# A minibinder against a Lactococcus prophage protein

A proline in a loop, flanked by leucine and isoleucine, was the landmark of this site. It belonged to our target, a prophage protein from Lactococcus, and lay beside strands bearing both hydrophobic and charged side chains.

The target sequence: MGRQELLEYLLREIEKCGFEIFAVDILPIPAAVNVDKKLMIYNFKEASPFEIAHELIHILNKDNHRGEYFDAINPQEVRANHEALLLLWEIFEANGGTYEYFNVFVDTTDAPFELAYSIISKEYSEMHDYIVDYISYFNVLESVNIYTRIAS

The starting minibinder, 68 residues long: SREKLREVARRYIKDEKDFEEFMEEIEKVKEPLGLGYKLIRMLREEENPQIARAIIALLFVLVRGPRQ

Nothing here was measured at the bench; every structure and every outcome came from computation.

In the starting model, the binder's third helix lay against that proline, target Pro28. The end of this helix and the following loop made backbone hydrogen bonds to target Asn34 and Lys37, and the fourth helix covered target Phe22, Val24 and Ile41. Each mutant was built on the best design so far, which we'll call the reference, and compared with it.

1. The first mutant combined Arg44 to Leu, Glu45 to Met and Glu47 to Tyr; relative to the reference, predicted binding deteriorated. In the third helix, Arg44 had hydrogen-bonded to the backbone of target Gly67 and Glu45 had rested on target His65, while loop residue Glu47 had bonded to target Lys37. With three charges traded for greasier groups, the binder could not be placed reliably.

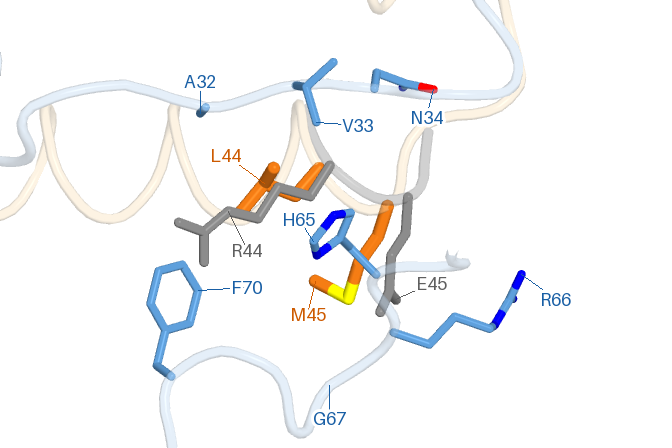
Arg44 to Leu and Glu45 to Met near target His65 and Gly67, with old side chains gray, new ones orange and target residues blue. Dashes in these pictures mark polar contacts in a single prediction; only those that persist from model to model count as bonds in the text.

2. With Tyr37 to Phe, Leu43 to Thr and Glu47 to Lys, the interface was predicted to bind worse. Phenylalanine lacked the hydroxyl that Tyr37 had offered the backbone of target Pro28, and the other mutations altered residues bonded to target Asn34 and Lys37. No dependable complex emerged, and the three effects could not be separated.

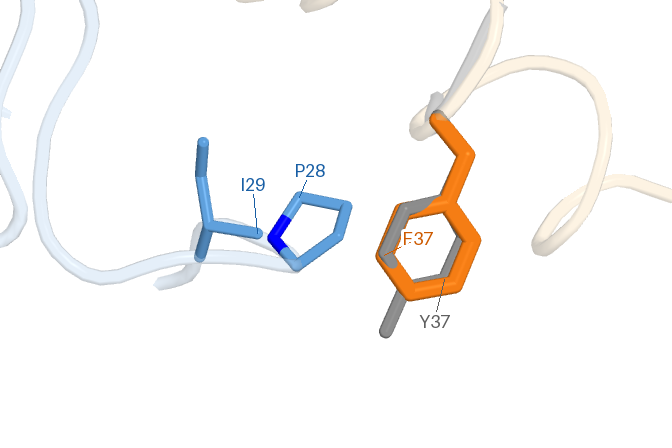
Tyr37 to Phe, laid onto the reference pose, beside target Pro28 and Ile29.

3. The short version for Glu47 to Asp: worse predicted binding. This loop mutation kept the charge and removed one methylene, yet the binder's position became uncertain. Since the bond to target Lys37 had been a backbone one, aspartate may have acted indirectly, by favoring another loop shape.

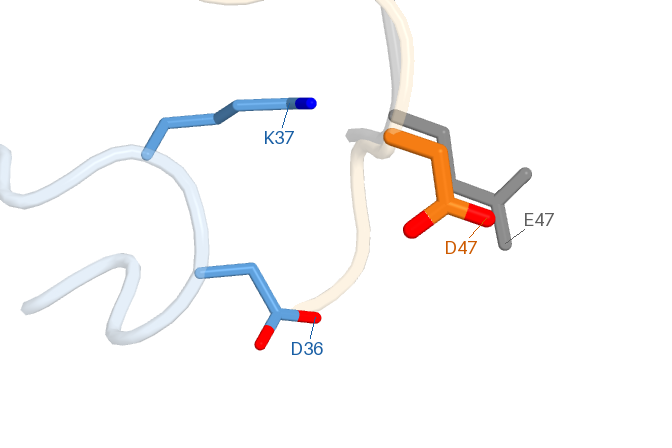
Glu47 to Asp beside target Asp36 and Lys37.

4. Next came Arg53 to Lys, and computed binding fell below the reference. Arg53, in the fourth helix, had formed a salt bridge with target Glu20. Lysine kept the positive charge but gave no convincing docking, suggesting that arginine's reach and forked hydrogen-bonding group mattered.

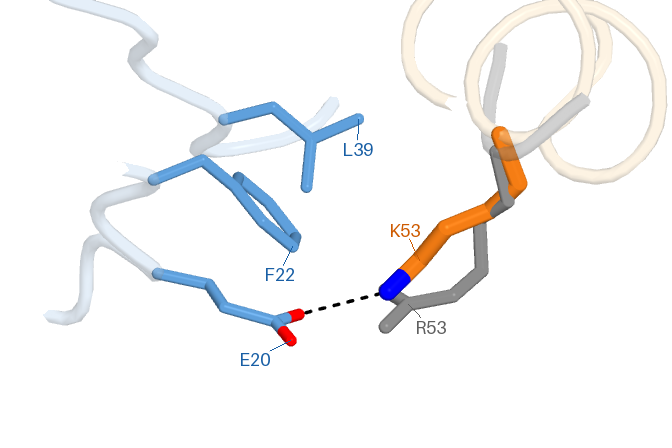
Arg53 to Lys with target Glu20, Phe22 and Leu39.

5. For Glu46 to Leu, Pro49 to Tyr and Leu59 to Tyr, the modelled interface bound worse. Glu46 had made a backbone bond from the loop to target Asn34, while Pro49 and Leu59, in the fourth helix, had touched target Lys37 and Ile41. The new rings may have crowded the interface, but the complex was too uncertain to tell.

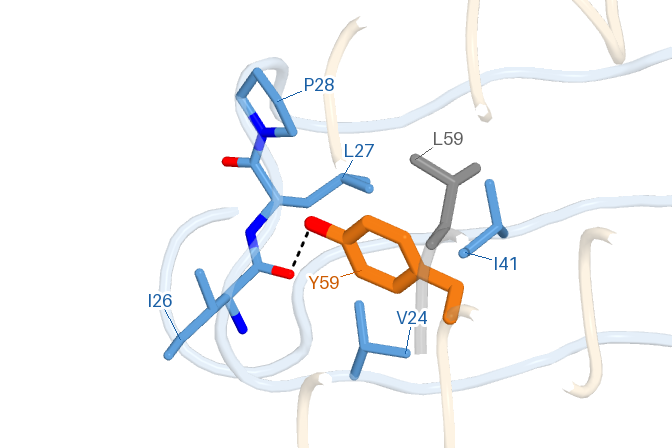
Leu59 to Tyr with target Val24, Ile26 and Ile41.

6. In brief, for Tyr37 to Phe, Arg44 to Asn and Glu45 to His: binding was predicted to weaken. These third-helix residues had met two target loops, one at Pro28 and Ile29, the other at His65 and Gly67. Both side chains that had hydrogen-bonded to the target backbone were altered at once, and no clear binding mode remained.

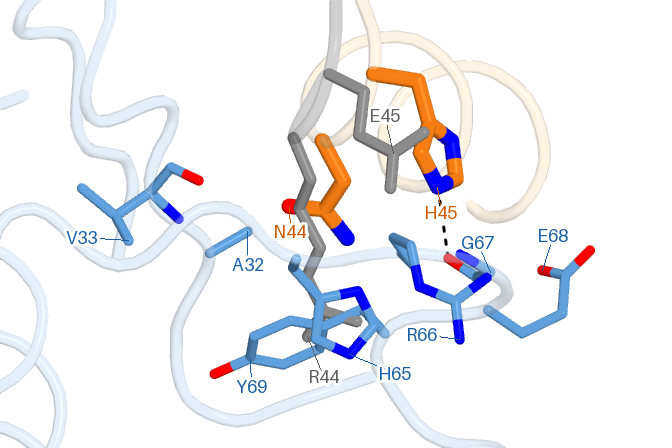
Arg44 to Asn and Glu45 to His near target His65, Arg66 and Gly67.

7. Leu59 to Trp was tried alone; against the reference, predicted binding declined. Leucine had nestled against target Ile41, and the mutant found no settled position. Both side chains were hydrophobic, so the size or shape of the indole was the probable difficulty.

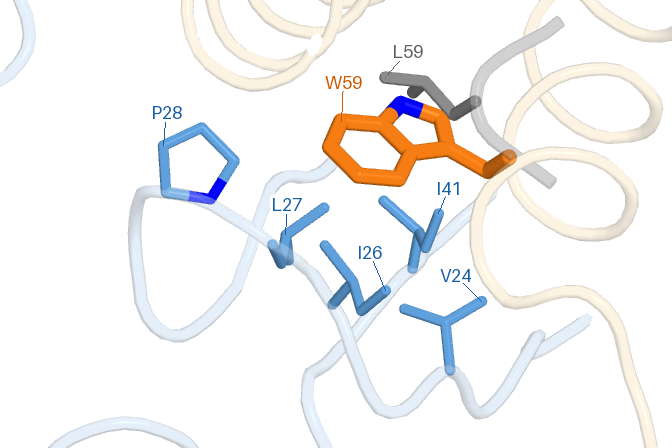
Leu59 to Trp with target Val24, Leu27 and Ile41.

8. The Arg44 to Asn mutant was computed to bind the target less well. This isolated one mutation from the sixth mutant, and it was enough to leave the docking in doubt. Asparagine could donate hydrogen bonds, but was perhaps too short to reach the backbone of target Gly67.

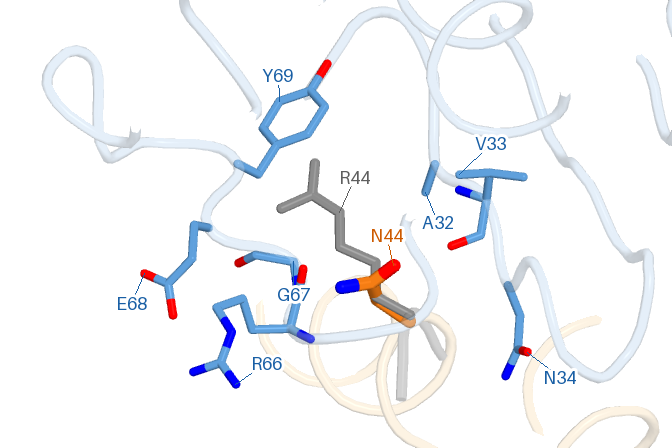
Arg44 to Asn with target Asn34, Arg66 and Gly67.

9. The summary for Arg44 to Pro with Pro49 to Gln: weaker predicted binding. The original residues had contacted target Gly67 and Lys37, and the new contacts could not be trusted. Proline, lacking a backbone amide hydrogen, may have disrupted the third helix, though neither mutation was tested alone.

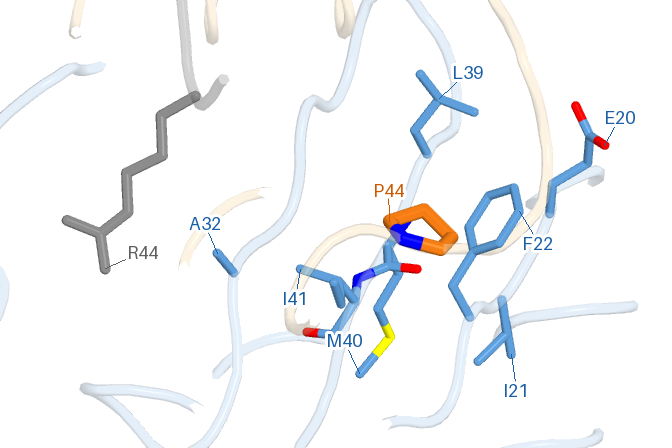
Arg44 to Pro, laid onto the reference pose, with target residues including Ala32, Leu39 and Ile41.

10. Next came Pro49 to Glu; relative to the reference, predicted binding improved greatly. Proline, at the start of the fourth helix, had leaned on target Lys37, whereas glutamate only grazed it. Binder Ile56 shifted from target Ile41 to Leu39, binder Tyr37 lost its hydrogen bond to target Pro28, and binder Val63 left target Val24. These contacts did not explain so large a gain. Glutamate may have suited the helix's amino end or the nearby lysine's charge, but no salt bridge appeared. This mutant became the reference.

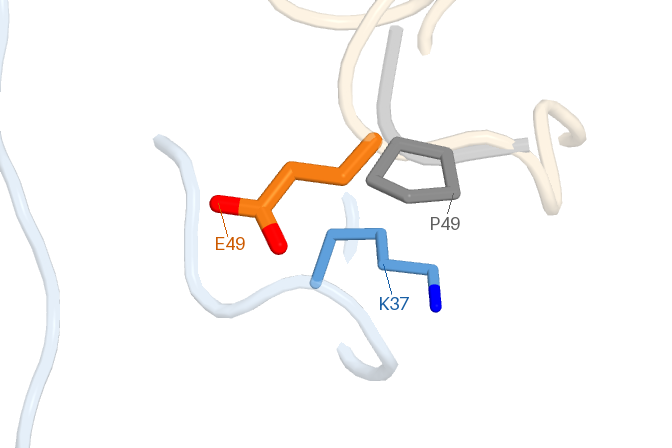
Pro49 to Glu beside target Lys37.

11. With Gly36 to Ile and Val63 to Arg, the interface was predicted to bind better. In the third helix, glycine had scarcely reached target Pro28, and isoleucine now lay against its ring. In the fourth, arginine kept valine's contact with target Ile26, added target Val24 and formed a salt bridge with target Asp25. Its long stem and charged tip seemed well matched to that mixed surface, although either mutation could have driven the gain. Both were carried forward.

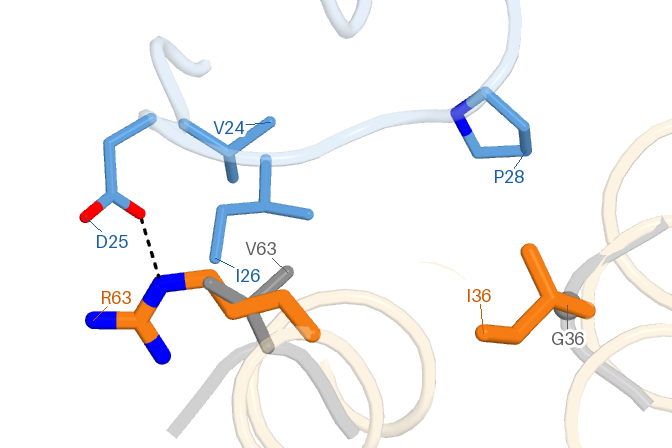
Val63 to Arg and Gly36 to Ile with target Val24, Asp25, Ile26 and Pro28.

12. The short version for Tyr37 to Met, Ile56 to Trp and Gln68 to Tyr: much worse predicted binding. Tyr37 had covered target Pro28, Ile56 had sat against target Phe22 and Leu39, and the terminal Gln68 had no lasting partner. The mutant could not be docked with confidence. Tryptophan's bulk was a plausible cause, but was not isolated.

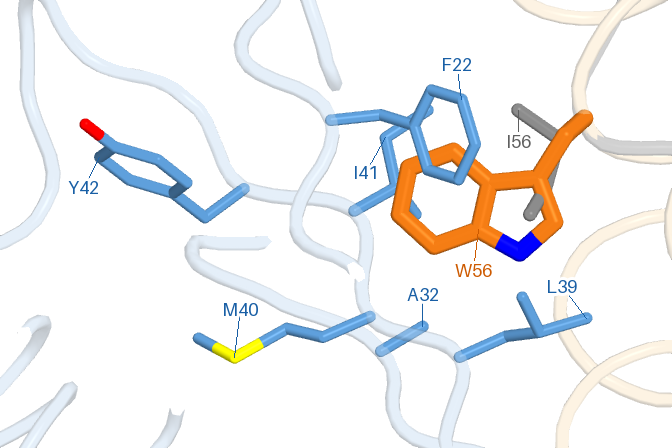
Ile56 to Trp, laid onto the reference pose, with target Phe22, Leu39 and Ile41.

13. This mutant joined Arg11 to Lys, Phe60 to Ile and Pro66 to Ala, and computed binding improved on the reference. Position 11, in the first helix, made no steady target contact either way. Phe60 had spread across target Phe22, Ala23, Val24 and Ile41, while isoleucine kept only Val24. However, Ala66 reached target Pro28, and neighboring binder Arg67 settled against target Ile26. Removing a proline may have let the end of the fourth helix fit better. All three mutations entered the reference.

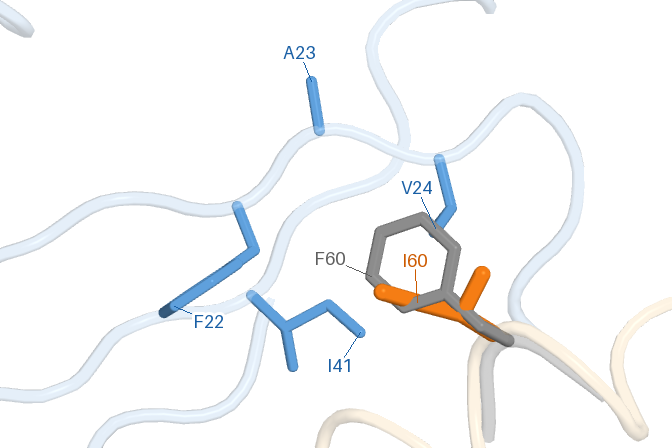
Phe60 to Ile with target Phe22, Ala23, Val24 and Ile41.

14. For Glu46 to His with Arg53 to His, the modelled interface bound far worse. Glu46 had made its backbone bond to target Asn34, and Arg53 had paired with target Glu20 while lying along target Leu39. No reliable arrangement survived. Histidine, shorter and mostly neutral, probably could not sustain that salt bridge, though the loop mutation may also have contributed.

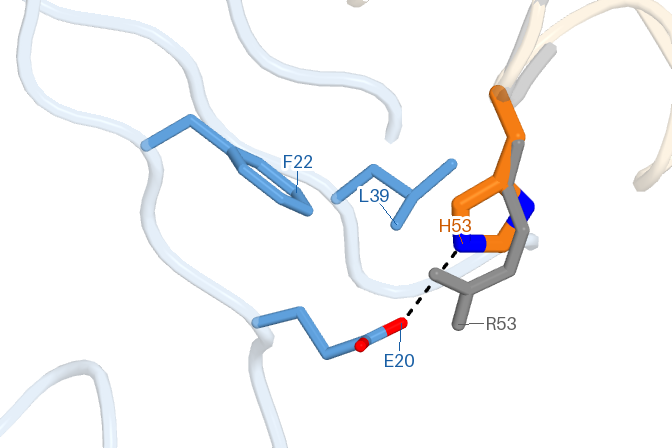
Arg53 to His with target Glu20, Phe22 and Leu39.

15. In a phrase, for Ile60 to Ser: binding was predicted to weaken. Isoleucine had pressed against target Val24, whereas serine merely brushed target Val24 and Ile41. Binder Ala66 also lost contact with target Pro28. A small polar group apparently left this hydrophobic patch poorly covered.

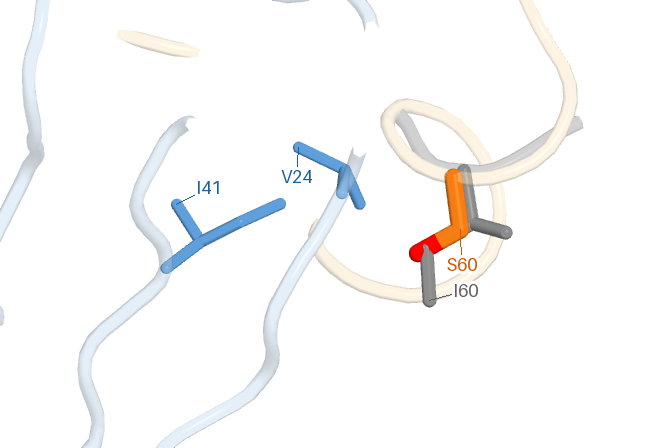
Ile60 to Ser with target Val24 and Ile41.

16. Then came Arg44 to Glu, Arg63 to Lys and Arg67 to Gln; relative to the reference, predicted binding deteriorated. Arg44 by now sat near the like charge of target Arg66, but glutamate formed no salt bridge there and only skimmed the surface. Lys63 and Gln67 both touched target Ile26, yet lysine gave up target Val24 and the bridge to target Asp25. Binder Ile40 and Glu45 gained contacts, while binder Ile60 and Ala66 lost theirs. The losses along the fourth helix may have outweighed any relief of repulsion.

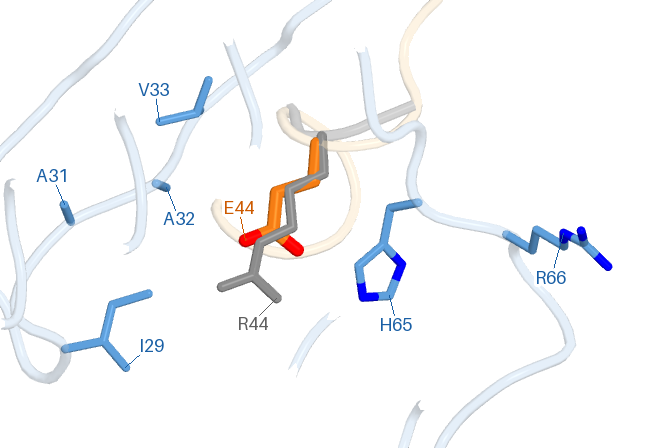
Arg44 to Glu with target Ala32, Val33, His65 and Arg66.

17. The Leu43 to Arg mutant was predicted to bind the target far worse. Leu43, late in the third helix, had made a backbone hydrogen bond to target Asn34, and with arginine the binder had no credible placement. A backbone bond alone did not explain this sensitivity. Perhaps a long, charged side chain disturbed the packing that held the backbone in position.

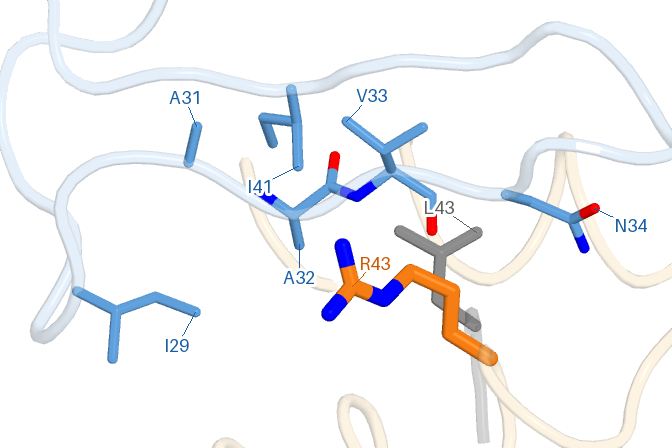
Leu43 to Arg, laid onto the reference pose, with target Ala32, Asn34 and Ile41.

The best design overall was therefore the thirteenth mutant, which had a confidently modelled interface and was predicted to bind far better than the start. It carried Arg11 to Lys, Gly36 to Ile, Pro49 to Glu, Phe60 to Ile, Val63 to Arg and Pro66 to Ala.

Its sequence: SREKLREVARKYIKDEKDFEEFMEEIEKVKEPLGLIYKLIRMLREEENEQIARAIIALLIVLRRGARQ

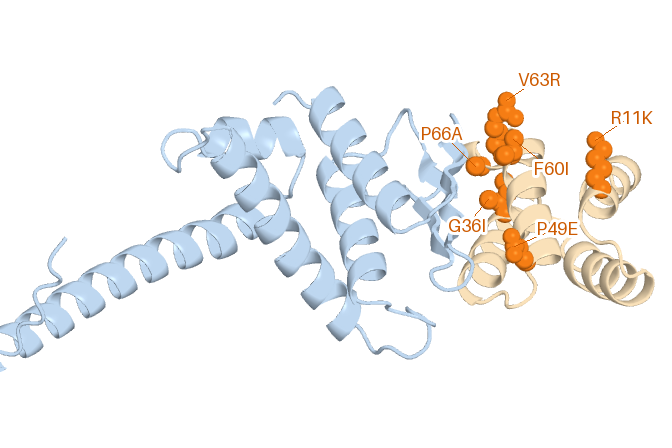
The final complex, with the target pale blue, the binder pale orange and side chains that differ from the start as orange spheres.

So what did this target want? The predictions favored hydrophobic cover for target Pro28, supplied by binder Leu33, Ile36, Tyr37, Ile40 and Ala66. Over target Phe22, Val24, Leu39 and Ile41, they favored a design with medium-sized aliphatic side chains at binder positions 56, 59 and 60. On either side of those, binder Arg53 and Arg63 combined packing with salt bridges to target Glu20 and Asp25. The predictions also favored keeping binder Leu43, Glu46 and Glu47, with their backbone bonds to target Asn34 and Lys37, and strongly preferred glutamate to proline at binder position 49, despite its minimal contact.

The clearest things to avoid in the binder, each predicted to weaken binding on its own, were arginine at 43, asparagine at 44, aspartate at 47, lysine at 53, tryptophan at 59 and serine at 60. In these models, preserving charge or hydrophobicity was often not enough; the length and shape of the side chain appeared to matter too.